Designing a minibinder against a Rhizobiaceae head decoration protein

The starting design is a 67-residue minibinder that lays two helices across the strands and loops of its target, a head decoration protein from Rhizobiaceae. All structures and outcomes here are computed, with each mutation's effect inferred from a predicted complex rather than measured.

Target sequence: MVYTAPKLAGNFVLVEVHEILSRDEYTLKQDAAEYKVGTLVISEYATGAKTGKYVRATQTLVDAEAGADFAVVFDNVDASAADTKAAVFHQLGVVKGANLVLDASITVAETKALLAKQTIKVL

Starting design: SEREELREFVAEVVERVREIRKRFYGGPPASPSPKEKEKFKEMLRTVKKRLREMADEYGIDIDLDDL

The two are predicted to dock like this:
Amino acid sequence: MVYTAPKLAGNFVLVEVHEILSRDEYTLKQDAAEYKVGTLVISEYATGAKTGKYVRATQTLVDAEAGADFAVVFDNVDASAADTKAAVFHQLGVVKGANLVLDASITVAETKALLAKQTIKVL
Amino acid sequence: SEREELREFVAEVVERVREIRKRFYGGPPASPSPKEKEKFKEMLRTVKKRLREMADEYGIDIDLDDL
């Protein structure tokens, strides 16, 4: 099992191939609601191009942009005041589907298909 | 089956790591310093160990010798 010093951070990670490869720092777009550990986020688009920011994934956003990429928020993030840089898990590992925080529009089964494209297995 | 899906996943990870290694060592524009090479080798040792642990846990026979 993955060792974590914080009790919540990375609680969805079952296998991390390597921290340098699997984790990155993404900009989460300002949102009044906290991004909880395990939240699925999707690359934001404006004018047909990625903005460099990530937002909560919804089925509408997934359907809108076939080229979108995804990540899972690694620890709780308060972005209520501004866009906020945060650690995410974005590739090369195995995650526990039950510990993901998904918008009501997205199932675990669909998340499995989306994350498989980034070499993330959902169990 | 779940075991076959996990075998395929491990194989995919091995291929992704090979691609990363190839780009790291593979010539222009990559010119890693001796210190960067040592850090990358240490990272690869850790990755190989974790892939072996996954293979053992899931009962998968994988070849990591060329990684």

On the binder's first helix, E5 forms salt bridges with target K112 and K121, F9 rests on target G93, V94, T119 and K121, and R16 hydrogen bonds to target Q91 and T119. On the second, M43, T46, V47, R50 and M54 line the target's stretch from V15 to L21. Mutations are always in the binder, and each mutant is compared with the reference, the best design so far.

Should R23D with G26N be avoided? Not necessarily; predicted binding is about the same. Neither position holds a steady target contact before or after. Elsewhere, E5's salt bridge to target K112 and R16's hydrogen bond to target T119 disappear at no evident cost. The reference stays.

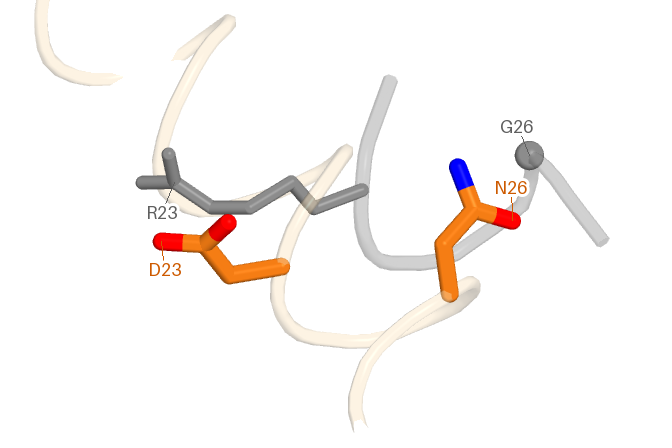
R23D and G26N, old side chains in gray and new in orange, with no target residue (blue in other close-ups) near enough to draw. Here and below, any dashes link polar atoms that lie close in one sampled model; only those that persist from model to model count as bonds in the text.

How does binding shift, if at all, with F9S? It is predicted to fall sharply. The phenylalanine covered target G93, V94, T119 and K121, and with serine the binder finds no reliable placement. A small polar side chain probably cannot replace that broad nonpolar contact.

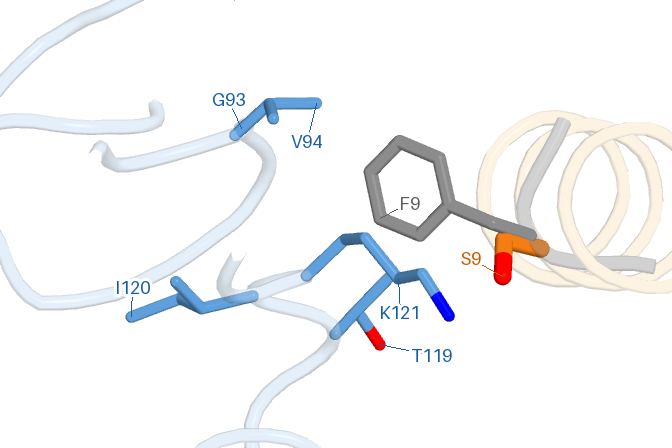
F9S, laid onto the earlier design's pose, beside target G93, V94, T119 and K121.

Does T46L with R50Y cost us anything? Yes, predicted binding drops. T46 leaned on target H18, and R50 hydrogen bonded to the backbone of target E16. The mutant's position on the target is uncertain, and neither mutation can be blamed individually.

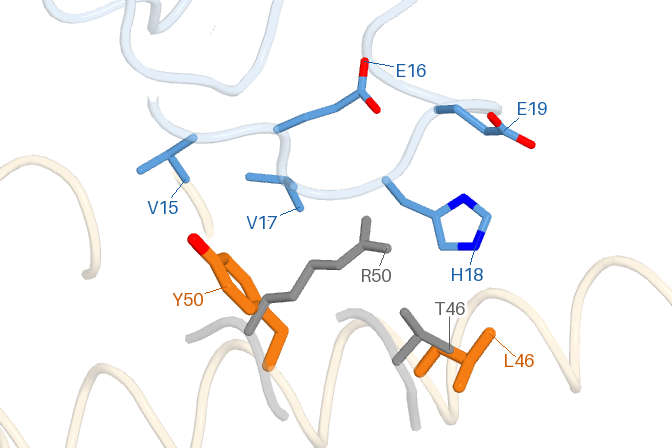
T46L and R50Y beside target V15, E16, V17 and H18.

Is L6M with M43F a pairing to avoid? Yes, modelled binding weakens. L6 lay against target K121, and M43 against target H18 and L21. Both replacements remain hydrophobic, so shape may be the trouble, but there is no trustworthy pose to inspect.

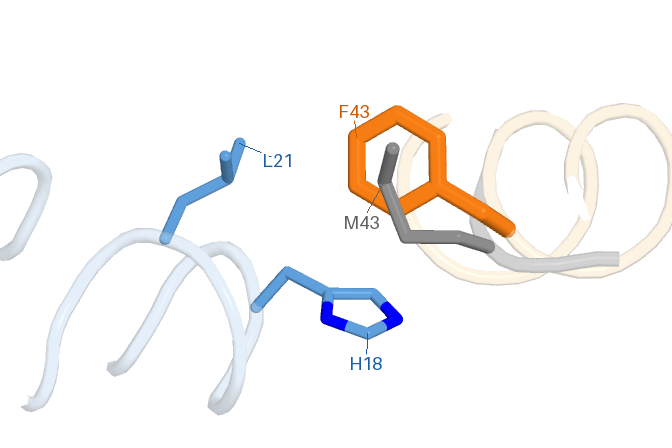
M43F beside target H18 and L21.

Which way does E5T move binding? Upward, in the prediction, and this mutant becomes the reference. Threonine gives up the glutamate's salt bridges and nestles against target K121 and L123. Binder E8 takes over the pairing with target K121, E2 reaches target L123, and L6 moves to target V94, while E12 leaves target T119. The shorter, uncharged side chain seems to suit the leucine while freeing the lysine for another partner.

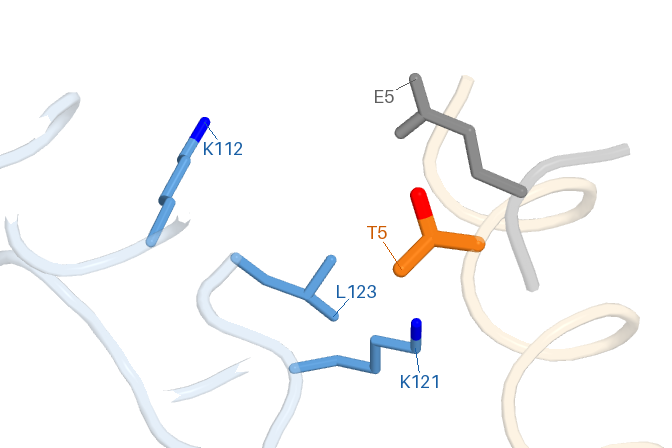
E5T beside target K112, K121 and L123.

Do we pay a price for M43I? Yes, a large one in predicted binding. Isoleucine touches target H18, I20 and L21, just as methionine does in the reference. However, E8 loses target K121, F9 loses target V15, and R16 loses its hydrogen bond to target T119. The branched side chain may alter how the whole binder sits.

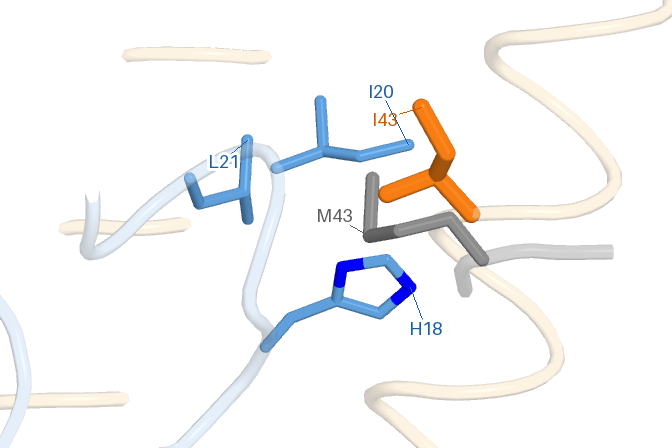
M43I beside target H18, I20 and L21.

Should we steer clear of T5E with M43I? Yes, computed binding declines. Position 43 keeps its neighbors, and the restored glutamate reclaims target K121, but E8's salt bridge goes. Although V13 gains target L92 and T119, the contacts with target L123 and L6's contact with target V94 are lost.

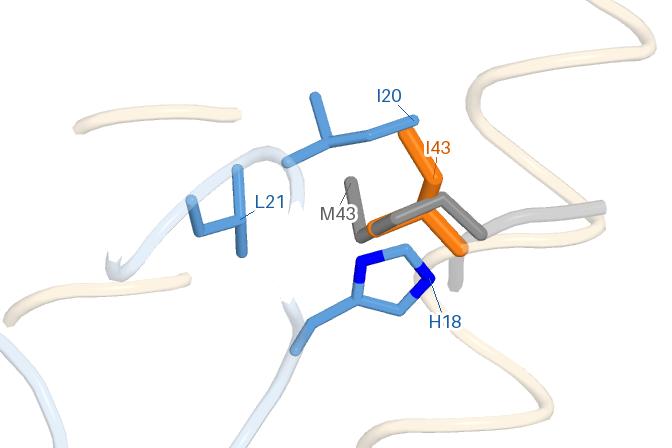
M43I beside target H18, I20 and L21.

What happens with M43I and A55M together? Predicted binding falls a long way. Position 55, on the second helix, makes no lasting target contact as either residue. I43 retains the methionine's partners, while T5 leaves target L123, L6 leaves target V94, and E8's salt bridge breaks. The result resembles M43I alone.

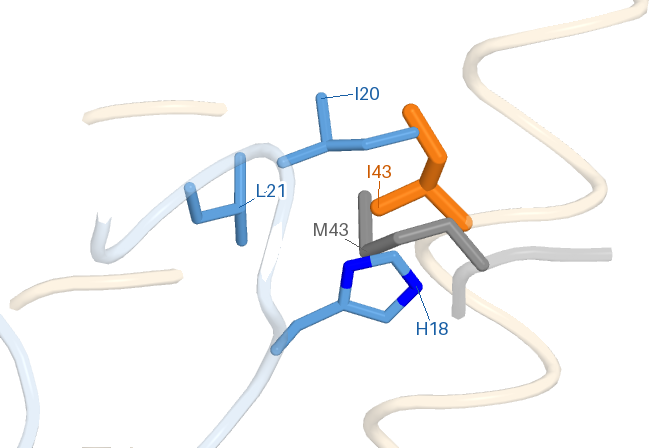
M43I beside target H18, I20 and L21.

Does T5E with R21K sacrifice any binding? Yes, it is predicted to. Position 21, on the first helix, stays clear of the target either way. Glutamate again pairs with target K121 in place of E8, and the contacts with target L123 vanish. This largely undoes the E5T rearrangement, making T5E the likelier cause.

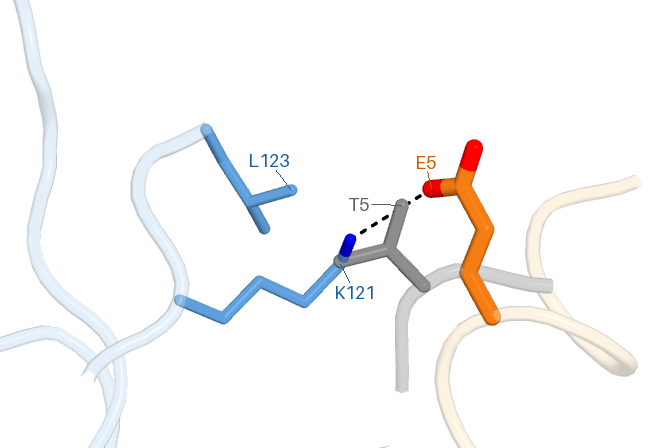
T5E beside target K121 and L123.

Is R50H best avoided? Yes, expected binding goes down. In this reference the arginine only grazes target E16 and V17, and so does histidine, so the contacts do not explain the loss. Arginine's positive charge near that glutamate may matter.

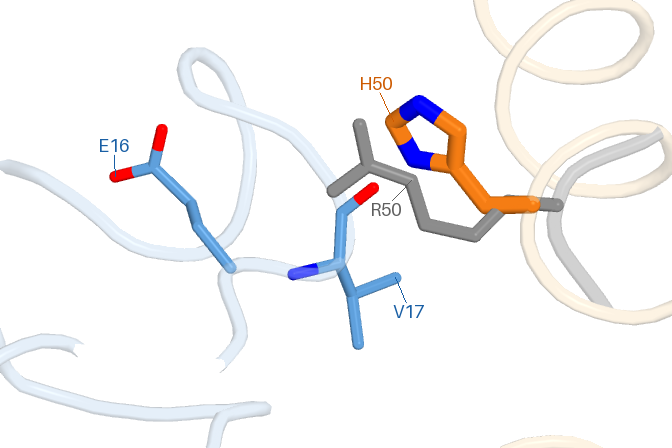
R50H beside target E16 and V17.

Where does R50E take binding? Downward, by prediction. The light contact with target E16 and V17 disappears, as does E8's distant salt bridge. A negative charge beside target E16 could be repelled, which fits a preference for a long, positive side chain here.

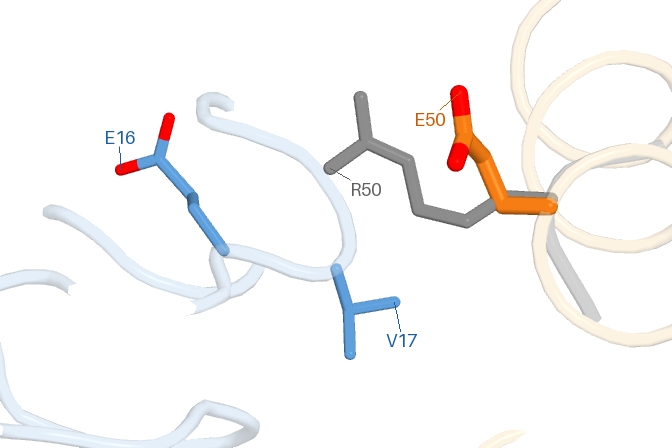
R50E beside target E16 and V17.

Does M43Q cost anything? Yes, predicted binding suffers badly. Glutamine keeps target I20 but lets go of target H18 and L21, and the first helix loses contacts with target L123 and V94. A new hydrogen bond from T46 to target H18 does not compensate. Glutamine is about as long as methionine, so its polar tip is the probable mismatch.

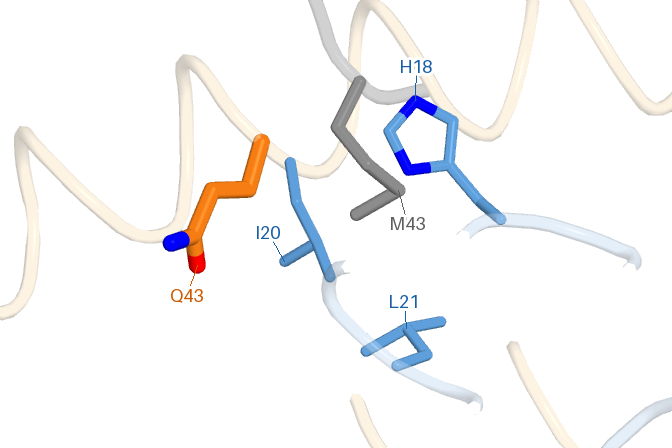
M43Q beside target H18, I20 and L21.

Should M54L be passed over? Yes, modelled binding drops. Methionine only brushes target V15, whereas leucine sits more firmly against it. The contacts offer no explanation, and a closer touch evidently need not improve a design.

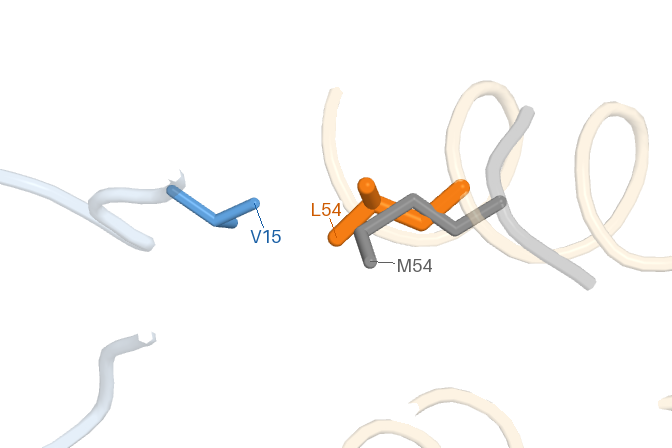
M54L beside target V15.

How does binding respond to M43L? It is predicted to weaken. Leucine keeps target H18, I20 and L21. E12 gains target T119 and V13 gains target L92, but E8 again parts from target K121. In this reference, hydrophobicity alone seems insufficient, and methionine's flexibility may help it fit.

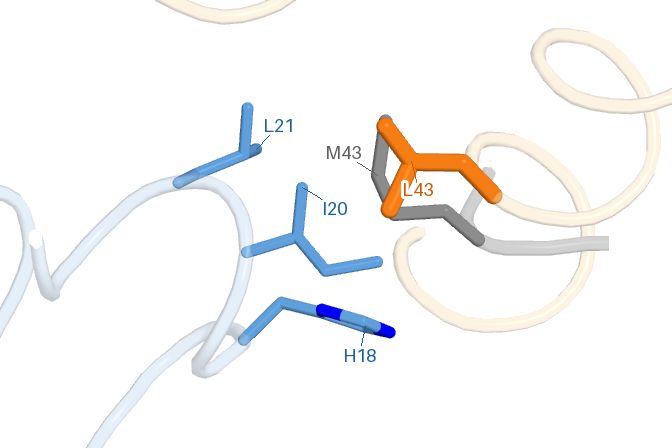
M43L beside target H18, I20 and L21.

Do we give anything up with F9W? Yes, predicted binding declines. Tryptophan adds hydrogen bonds to the backbone of target G93 and T119, but loses target V15 and L92, which phenylalanine touches in the reference. Nearby, T5, L6 and E8 also lose contacts. With serine apparently too small and tryptophan perhaps too bulky, phenylalanine looks the best fit of those tried.

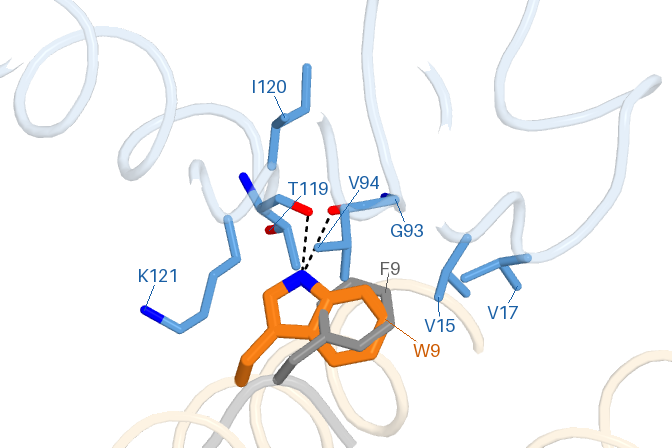
F9W beside target V17, G93, V94, T119 and K121.

Is T5E with L6I one to avoid? Yes, computed binding is lower. Glutamate once more takes target K121 from E8 and leaves target L123, while isoleucine fails to hold leucine's contact with target V94. Either change could contribute.

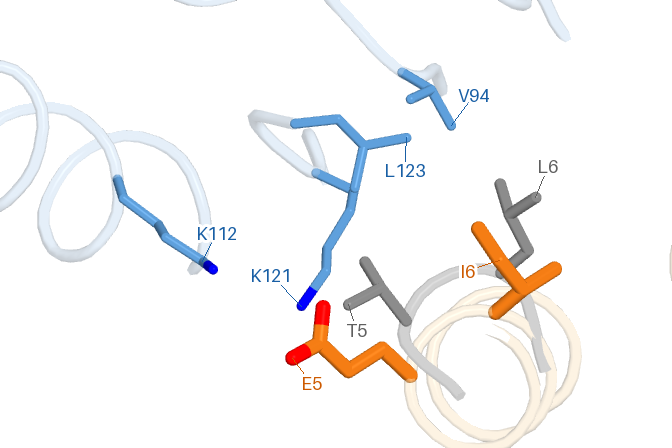
T5E and L6I beside target V94, K121 and L123.

What does E8G do to binding? The prediction drops steeply. E8 lay along target K121 and paired with its charge, and the mutant has no dependable pose. Glycine removes that side chain and tends to destabilize helices, so both effects may be at work.

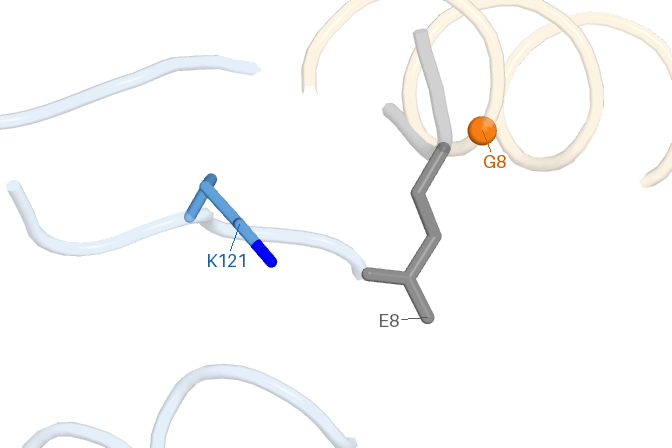
E8G beside target K121.

Does V13A with M43I cost us binding? No, predicted binding rises greatly, and this mutant becomes the reference. V13 pressed on target V17, whereas alanine only skims target L92 and T119. I43 keeps target H18, I20 and L21. Binder R16 trades its hydrogen bond to target T119 for packing against target Q118 and T119, and binder V17 reaches target L92.

Since M43I alone fared so poorly, V13A makes the difference in this pairing, perhaps by letting the first helix settle closer. It was never tried without M43I, so the gain may need both.

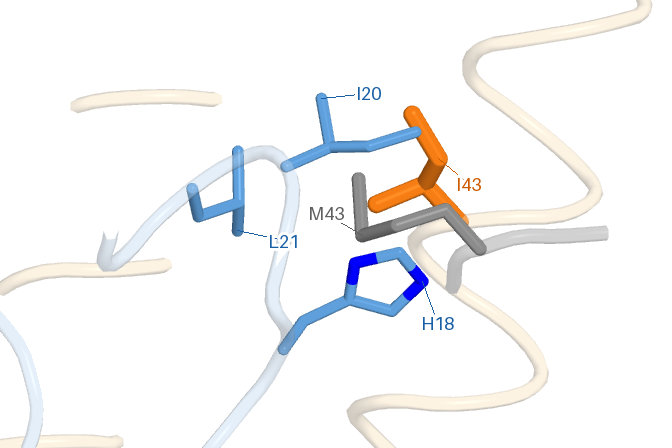
M43I beside target H18, I20 and L21.

Should L6I with E12L be avoided? Yes, predicted binding falls. Position 6 again loses target V94, and leucine replaces the salt bridge E12 now makes to target K121 with only a faint touch on that lysine and target T119. R50 also loses its hydrogen bond to the backbone of target E16. The two mutations' shares cannot be separated.

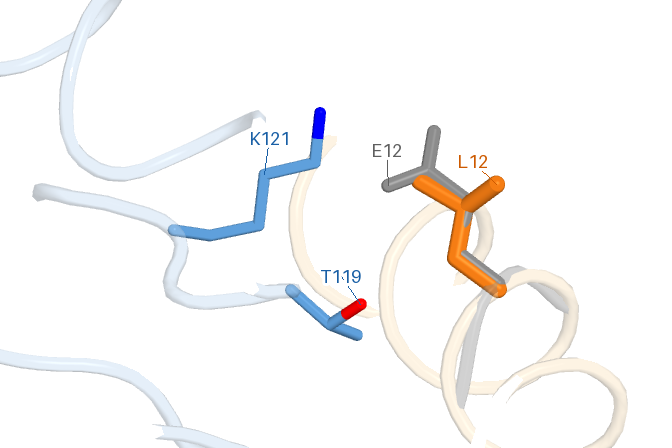
E12L beside target T119 and K121.

The best design overall carries E5T, V13A and M43I. It has a confidently modelled interface and is predicted to bind far better than the start.

Final design: SERETLREFVAEAVERVREIRKRFYGGPPASPSPKEKEKFKEILRTVKKRLREMADEYGIDIDLDDL

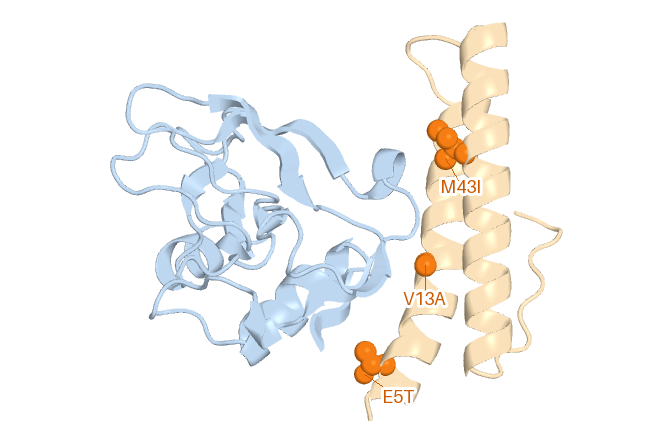
The final complex, target in pale blue and binder in pale orange, with side chains that differ from the start as orange spheres.

On the first helix, the predictions favor phenylalanine at position 9, spread over target V17, L92, G93, V94, T119 and K121. They favor threonine over glutamate at 5, against target K121 and L123, with glutamates at 8 and 12 supplying the lysine's salt bridges. The best design also keeps leucine at 6 on target V94 and arginine at 16 against target Q91, L92, Q118 and T119.

On the second helix, they favor a nonpolar side chain at 43 for target H18, I20 and L21: methionine when position 13 is valine, or, better still, isoleucine paired with alanine at 13. T46 and V47 stay against target H18, arginine is preferred at 50 near target E16, and methionine at 54 near target V15.

The predictions argue against serine or tryptophan at 9, glycine at 8, glutamine at 43, and histidine or glutamate at 50. They also caution against judging a mutation by its added contacts, or discarding it after seeing it in only one background.